# Editing a minibinder against a DUF1330 domain-containing protein

The target is a DUF1330 domain-containing protein from Pseudomonadota.

Target sequence: MAAYLVAICQVTNPNENFKKYAVESAKLMHAHGGEYIVRGAAHEVLKGDALQGKVAIISQFPDMDALQGFVTDEQYVNEVAPLREGTGIYDFACYEAAPPMP

Starting minibinder sequence: SAEKRAAYLFSIASVYVAMEYDEDDPGSFDRAYNVIERQFTLDELLIVIEAARKGGHDEVFEVTSRVYERMKKDQQ

The two are predicted to dock like this:
Amino acid sequence: MAAYLVAICQVTNPNENFKKYAVESAKLMHAHGGEYIVRGAAHEVLKGDALQGKVAIISQFPDMDALQGFVTDEQYVNEVAPLREGTGIYDFACYEAAPPMP
Amino acid sequence: SAEKRAAYLFSIASVYVAMEYDEDDPGSFDRAYNVIERQFTLDELLIVIEAARKGGHDEVFEVTSRVYERMKKDQQ
């Protein structure tokens, strides 16, 4: 059952580390079977303030084990994820796909 | 506010530049152009360009300036 990593972010300082983070995180995400299915600005914010001016990135993985493999990957945790420090405001969560309908 | 709007536009452009543009790949500018041109007006790009200049964000400044010039030329 597919799993989804949802990121809502605002980049405030796109320095050299941010560029490296963007490139290297994509490589590791793909290596764990992830694919971007949403990446960009909202077409329209329909209600509320939380999503105003934010980029949404939604990555689909084959299952939660693959997603957890990515977010706990030693290279990701120790070398890649720290690169985003000081570059923006980031909120992440992981979700399972909705159950199939009968 | 004008200041929050500029920050939002700058953030969006920065993501697109980081994800699409690679100075070592000649085709990457066209990818960045296609994404950015669909998301920004000329006036919005001017806001991004100034934010990038003010903050010293050279790659964002250079790429968005190139996109601006091509978009302006295409609107003649």
């Amino acid at each position: 059952m597919a799993a989804y990593l949802v990121a809502i972010c605002q980049v405030t300082n796109p320095n050299e580390n941010f560029k490296k983070y963007a490139v290297e995180s994509a490589k590791l995400m793909h290596a764990h079977g992830g694919e971007y299915i949403v990446r960009g600005a909202a077409h329209e914010v329909l209600k509320g303030d939380a999503l105003q001016g934010k980029v949404a990135i939604i990555s689909q993985f084959p299952d939660m084990d693959a997603l957890q493999g990515f977010v706990t990957d030693e290279q990701y945790v120790n070398e890649v994820a720290p690169l985003r420090e000081g570059t923006g405001i980031y909120d992440f969560a992981c979700y399972e796909a909705a159950p199939p309908m009968p | 506010s004008a200041e929050k709007r500029a920050a939002y536009l700058f953030s969006i452009a920065s993501v697109y530049v980081a994800m699409e543009y690679d100075e070592d790949d000649p085709g990457s500018f066209d990818r960045a152009y296609n994404v950015i041109e669909r998301q920004f007006t000329l006036d919005e790009l001017l806001i991004v360009i100034e934010a990038a200049r003010k903050g010293g964000h050279d790659e964002v400044f250079e790429v968005t300036s190139r996109v601006y010039e091509r978009m302006k030329k295409d609107q003649q």

All structures and binding outcomes here are predictions, with no measured affinities behind them.

Round 1. The edit is Ile12 to Glu, in the binder's first helix, and the result is expected to be a much stronger binder than the starting design. Isoleucine rests against target Ala41, and glutamate does the same, while binder Val15 gains a contact with target Arg39. These modest shifts do not explain so large a gain, although the site may prefer a polar or negatively charged side chain to a purely hydrophobic one. This design becomes the parent sequence, on which the next edit is made.

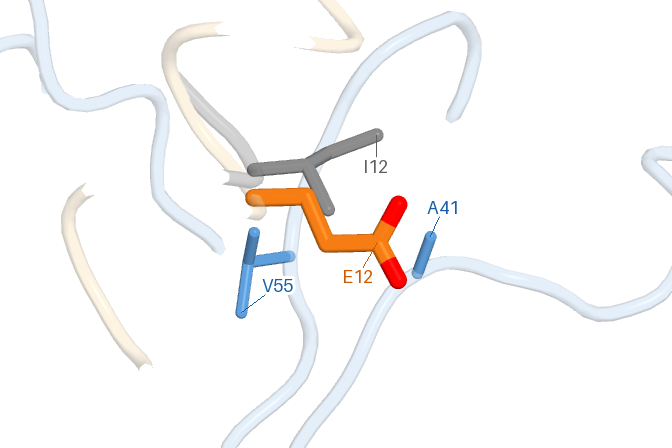
Ile12 to Glu beside target Ala41 and Val55, with the old side chain in gray, the new one in orange and target residues in blue. The close-ups each come from a single predicted structure, whose polar contacts are dashed; only those that persist from model to model count as bonds in the text.

Round 2. With Ala18 to Asp, also in helix 1, the design ranks far lower than the parent sequence. The alanine's methyl group sits against the ring of target Phe18, whereas the aspartate variant cannot be placed reliably on the target. A carboxylate must shed water to approach such a nonpolar surface, and it probably gets little in return. Ala18 stays.

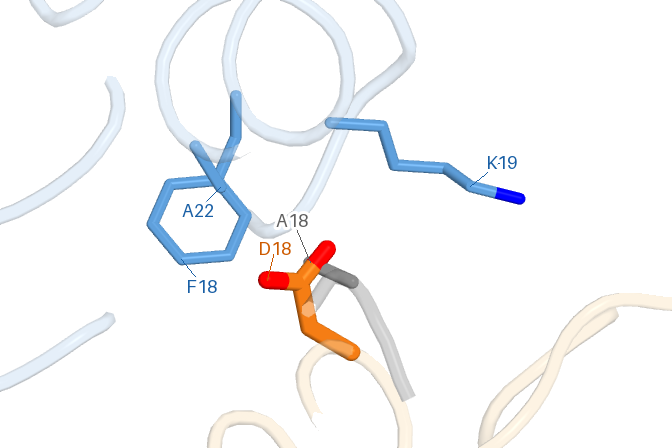
Ala18 to Asp near target Phe18, Lys19 and Ala22.

Round 3. Changing Ser14 to Met in helix 1 is expected to give a much weaker binder. Serine fits against target Val11 and Pro14, but with methionine no dependable binding arrangement emerges. The likely difficulty is size: even between hydrophobic neighbours, a long nonpolar side chain helps only if there is room for it. The edit is dropped.

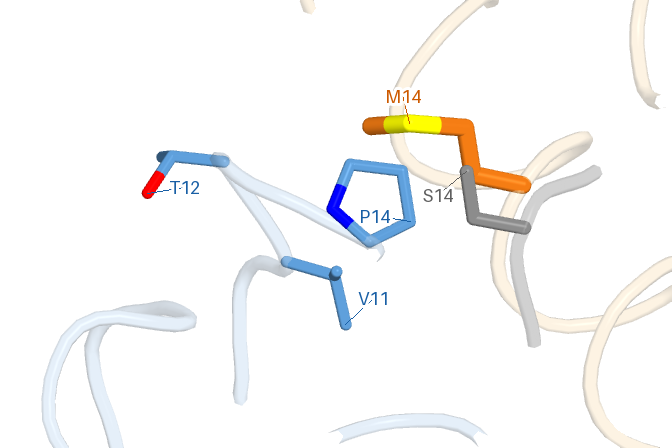
Ser14 to Met with target Val11, Thr12 and Pro14.

Round 4. Glu20 to Gln, further along helix 1, ranks lower. Glutamate forms a salt bridge with target Arg39, while glutamine, similar in shape but uncharged, only grazes it. Binder Met19 picks up a contact with target Ala22, which is evidently not enough to compensate. Because the edit changes little besides charge, it suggests that the charge itself matters, and the parent sequence keeps Glu20.

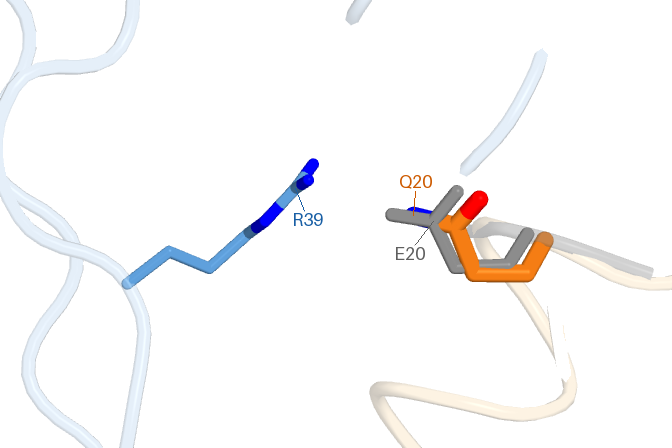
Glu20 to Gln beside target Arg39.

Round 5. The helix 1 edit Ser11 to Arg ranks far lower. Serine nestles against target Gln10 and Val11 and hydrogen-bonds to the backbone of that valine; the arginine variant has no trustworthy placement. A short side chain that reaches the target's backbone implies a close approach between the chains, so arginine probably crowds the site as well as giving up the serine's bond. Ser11 is retained.

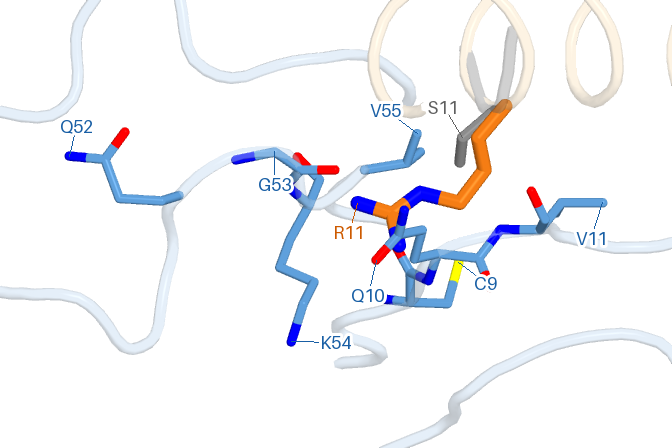
Ser11 to Arg, overlaid on the parent sequence's pose, among target residues including Gln10, Val11, Gly53 and Val55.

Round 6. Three helix 1 edits come together, Tyr8 to Arg, Phe10 to Leu and Glu12 to Leu, and the variant is expected to be a much weaker binder. Tyr8 lies against target Gln52 and Gly53, but arginine keeps only Gly53. Phe10 covers target Pro14, whereas leucine finds no lasting partner. Leu12 adds target Gly40 and Val55 to the existing Ala41 contact, while binder Tyr16 loses its hold on Gly40. Losing two aromatic rings could hurt, as could returning position 12 to a hydrophobic residue, but the effects cannot be separated. None of the edits is kept.

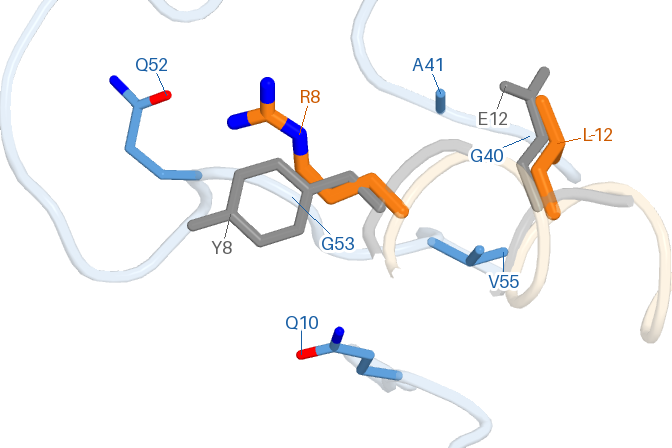
Tyr8 to Arg and Glu12 to Leu with target Gln10, Gly40, Ala41, Gln52, Gly53 and Val55.

Round 7. Combining Tyr8 to His, Met19 to Glu and Tyr21 to Phe yields a design that ranks lower. The smaller His8 touches target Gly53 but no longer Gln52. In helix 1, Met19 leans on target Tyr36 and Arg39; glutamate stays against the tyrosine, hydrogen-bonds to it and forms a salt bridge with the arginine. In the following loop, Phe21 preserves a backbone hydrogen bond to target Lys19. Binder Tyr16 again loses target Gly40. New polar bonds clearly do not guarantee a better design, though no single edit can be blamed, and the parent sequence stands.

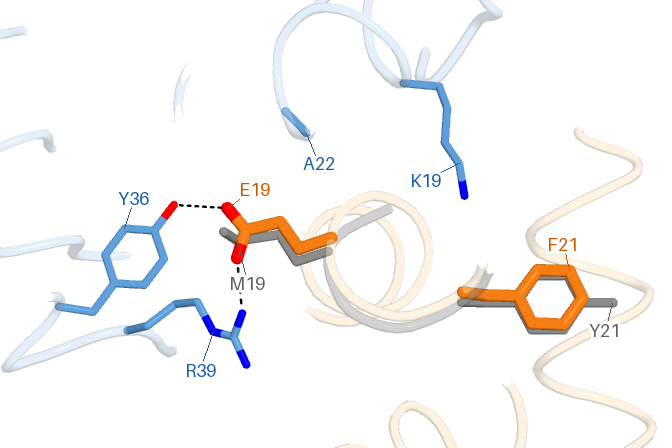
Met19 to Glu and Tyr21 to Phe near target Lys19, Ala22, Tyr36 and Arg39.

Round 8. Ser14 to Leu, Val15 to Leu and Val17 to Asp, all in helix 1, together rank far lower. In the parent sequence, Ser14 meets target Val11 and Pro14, Val15 meets target Arg39 and Val55, and Val17 just brushes target Lys19. The variant settles into no convincing complex. Enlarging two adjacent interface residues may hold the helix off the target, though the new charge could also contribute. All three edits are discarded.

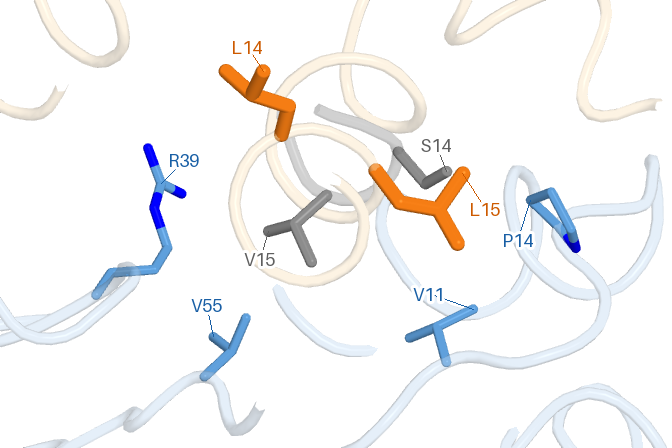
Val15 to Leu and Ser14 to Leu with target Val11, Pro14, Arg39 and Val55.

Round 9. In helix 4, Glu59 to Ala is expected to make a much weaker binder. The glutamate pairs with target Lys19 in a salt bridge, and without it the binder's position becomes uncertain. Alanine has neither the reach nor the charge for this interaction, which suggests that the bridge is an important anchor outside helix 1. Glu59 remains.

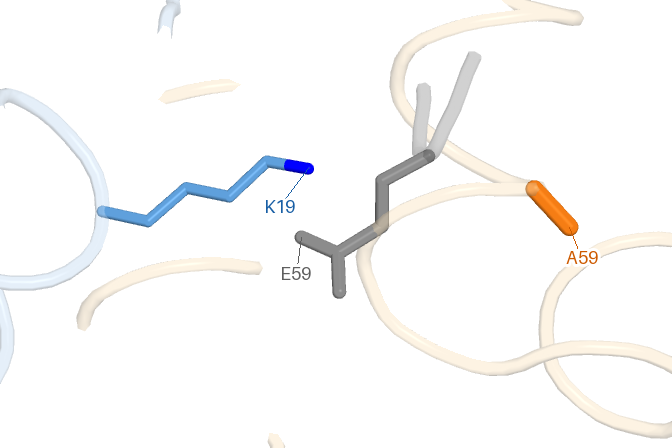
Glu59 to Ala beside target Lys19.

Round 10. After Ala7 to Ser in helix 1, the design ranks about the same. Both side chains make only glancing contact with target Gln10, so the added hydroxyl seems to have little to gain or disturb at this edge of the interface. The parent sequence is unchanged.

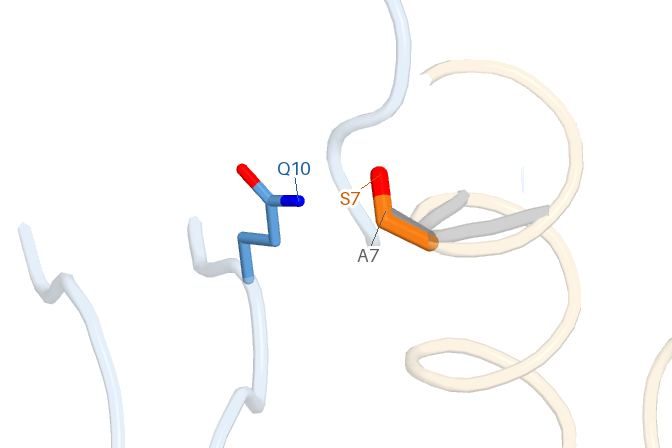
Ala7 to Ser beside target Gln10.

Round 11. Ser14 to Leu, now made alone, ranks far lower. The serine's fit against target Val11 and Pro14 gives way to a complex that cannot be modelled with confidence. This edit alone could therefore account for round 8, although that does not clear the other two. Both flexible methionine and branched leucine fare badly here, pointing to a tight space, and serine stays.

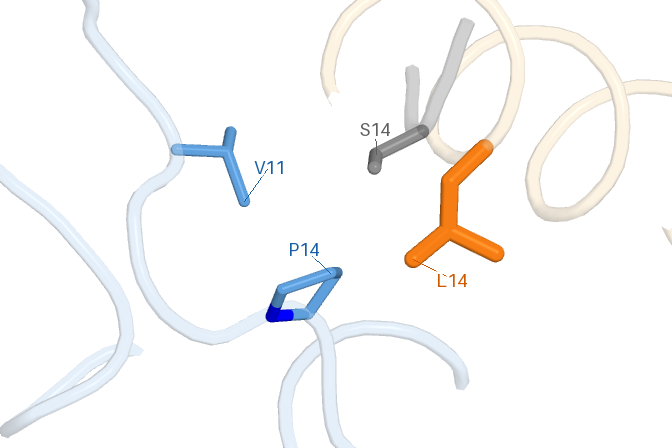
Ser14 to Leu with target Val11 and Pro14.

Round 12. His57 to Trp, in the binder loop before helix 4, is expected to give a weaker binder. Histidine lies against target Asn13 and Pro14. Tryptophan keeps Pro14 but trades Asn13 for target Asn15 and Lys19, and binder Val60 loses its own contact with Pro14. The double ring may be too large to sit where histidine does, so touching more residues need not mean fitting better. The edit is not adopted.

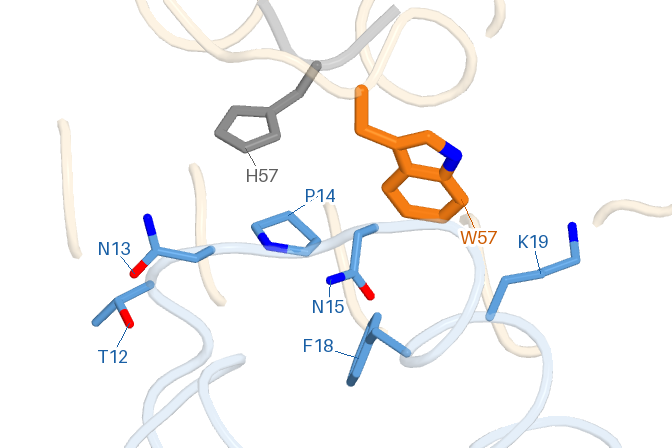
His57 to Trp among target residues including Asn13, Pro14, Asn15 and Lys19.

Round 13. Val60 to Leu, in helix 4, leaves the ranking essentially unchanged. Valine rests on target Pro14, while leucine only skims it. Loosening this contact has no clear cost, so it is probably a minor one. The parent sequence keeps valine.

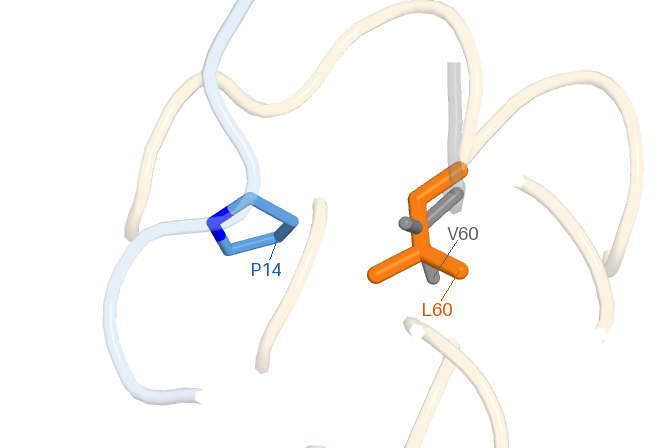
Val60 to Leu beside target Pro14.

Round 14. A design carrying Tyr8 to Phe, Tyr16 to Arg and Met19 to Val, all in helix 1, ranks far lower. Phe8 loses target Gln52 and scarcely reaches Gly53. Arg16 replaces the tyrosine's packing on target Gly40 with a hydrogen bond to the backbone of target Arg39. The shorter Val19 keeps Arg39 but loses target Tyr36. Binder Val15 also parts from Arg39, and the Glu20 salt bridge disappears. A new positive charge so near the target's arginine may unsettle this patch, but any of the edits could contribute, and none is carried forward.

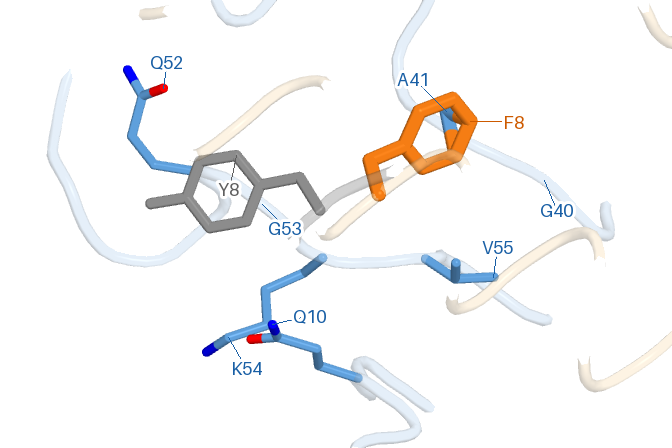
Tyr8 to Phe among target residues including Gln10, Gln52 and Gly53.

Round 15. With Met19 to Tyr, the design is expected to be a stronger binder. Tyrosine retains the methionine's contacts with target Tyr36 and Arg39 and extends them to target Ala22 and Ile57. Its broad ring probably fills this region more completely. That reading fits the lower ranks of the designs with glutamate or valine here, although both carry other edits. Tyr19 joins Glu12 in the parent sequence.

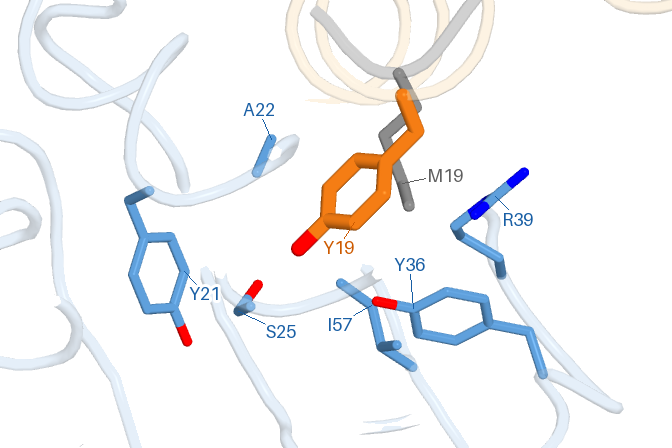
Met19 to Tyr with target Tyr21, Ala22, Ser25, Tyr36, Arg39 and Ile57.

Round 16. Glu44 to Lys, His57 to Phe and Val60 to Leu come together, and the design ranks higher. Position 44, in helix 3, makes no consistent target contact with either side chain. Phe57 lies against target Asn13 and Pro14 as histidine does, and Leu60 again loosens the contact with Pro14. A nonpolar ring close to histidine's size may suit the proline, and Leu60 alone is neutral in round 13. Still, the contacts do not explain the gain, and the charge reversal at position 44 cannot be ruled out. All three edits enter the parent sequence.

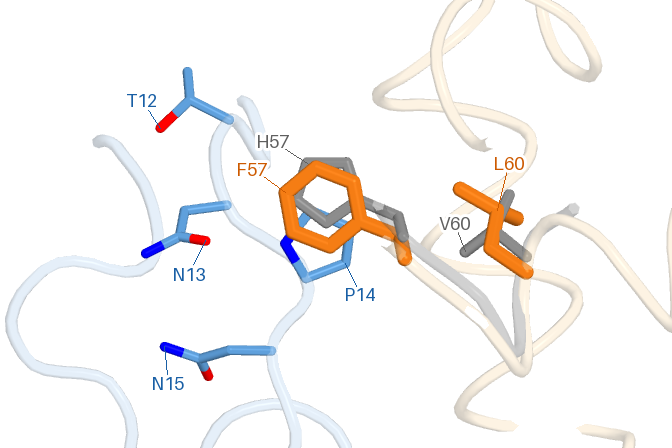
His57 to Phe and Val60 to Leu near target Thr12, Asn13, Pro14 and Asn15.

Round 17. The loop edit Tyr21 to Gln is expected to produce a weaker binder. Glutamine touches target Lys19, but the backbone hydrogen bonds to that lysine from binder positions 21 and 18 are both lost. Binder Phe10 gains a contact with target Thr12. Since phenylalanine preserves the bond from position 21 in round 7, an aromatic side chain may help hold this backbone in shape. Tyr21 is kept.

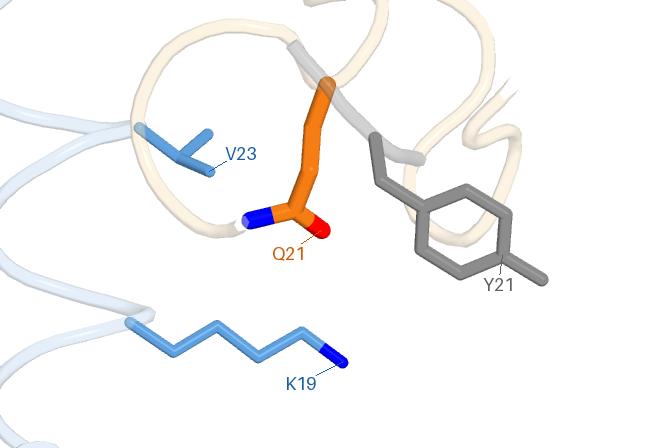
Tyr21 to Gln with target Lys19 and Val23.

Round 18. Changing Phe57 to Asp gives a design that ranks far lower. The ring covers target Asn13 and Pro14, whereas aspartate hardly reaches the proline. Binder Tyr8 gains target Gln10, but binder Ala18 and Tyr21 lose their backbone bonds to target Lys19. A short, charged side chain is probably a poor match for the proline's nonpolar face, and the wider changes suggest that the binder shifts. Phe57 stays.

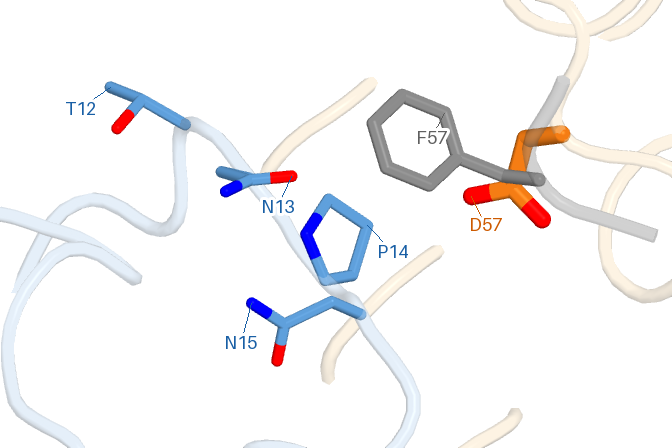
Phe57 to Asp near target Thr12, Asn13, Pro14 and Asn15.

Round 19. Ser11 to Val, Val15 to Gln and Tyr21 to Thr together are expected to make a much weaker binder. In the parent sequence, Ser11 bonds to the backbone of target Val11, Val15 rests on target Val55, and Tyr21 makes its backbone bond to target Lys19. The variant has no reliable bound structure to compare. Valine lacks the serine's hydroxyl, glutamine brings a polar group to a hydrophobic contact, and threonine removes a ring, so each edit could be costly. None is kept.

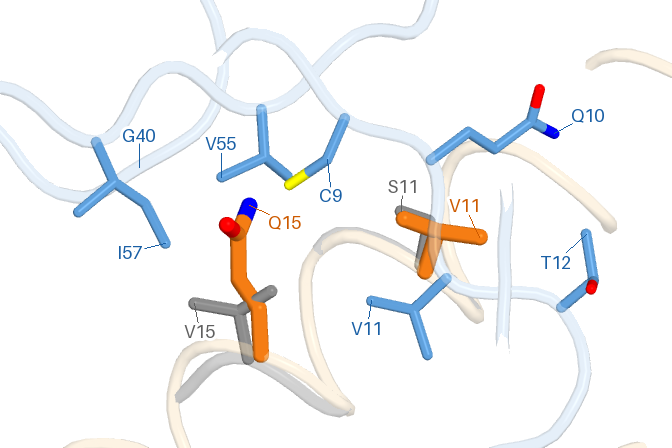
Val15 to Gln and Ser11 to Val, overlaid on the parent sequence's pose, among target residues including Gln10, Val11, Val55 and Ile57.

The best design overall comes from round 16 and carries Ile12 to Glu, Met19 to Tyr, Glu44 to Lys, His57 to Phe and Val60 to Leu. It is expected to be a much stronger binder than the starting design, and its interface is predicted with confidence.

Final sequence: SAEKRAAYLFSEASVYVAYEYDEDDPGSFDRAYNVIERQFTLDKLLIVIEAARKGGFDELFEVTSRVYERMKKDQQ

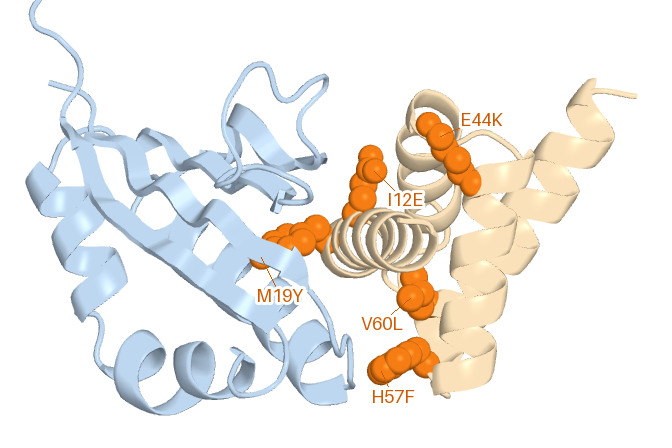
The whole final complex, with the target in pale blue, the binder in pale orange and side chains that differ from the start as orange spheres.

For this target, the predictions favor a binder whose first helix approaches closely through small side chains: Ser11 at the backbone of target Val11, Ser14 against target Val11 and Pro14, and Ala18 on target Phe18. They prefer glutamate to isoleucine at position 12, beside target Ala41, and tyrosine at position 19, among target Ala22, Tyr36, Arg39 and Ile57. They also favor two salt bridges, from binder Glu20 to target Arg39 and from binder Glu59 to target Lys19.

In the binder's loops, the predictions favor tyrosine at position 21 and a single aromatic ring at position 57, over target Asn13 and Pro14. Binder Tyr8, Phe10, Val15 and Tyr16 supply further packing and seem worth keeping, though they are edited only in combinations, while positions 7 and 60 tolerate conservative changes. The changes to avoid are added bulk at positions 11 and 14, aspartate at 18 or 57, tryptophan at 57, and loss of the negative charge at 20 or 59.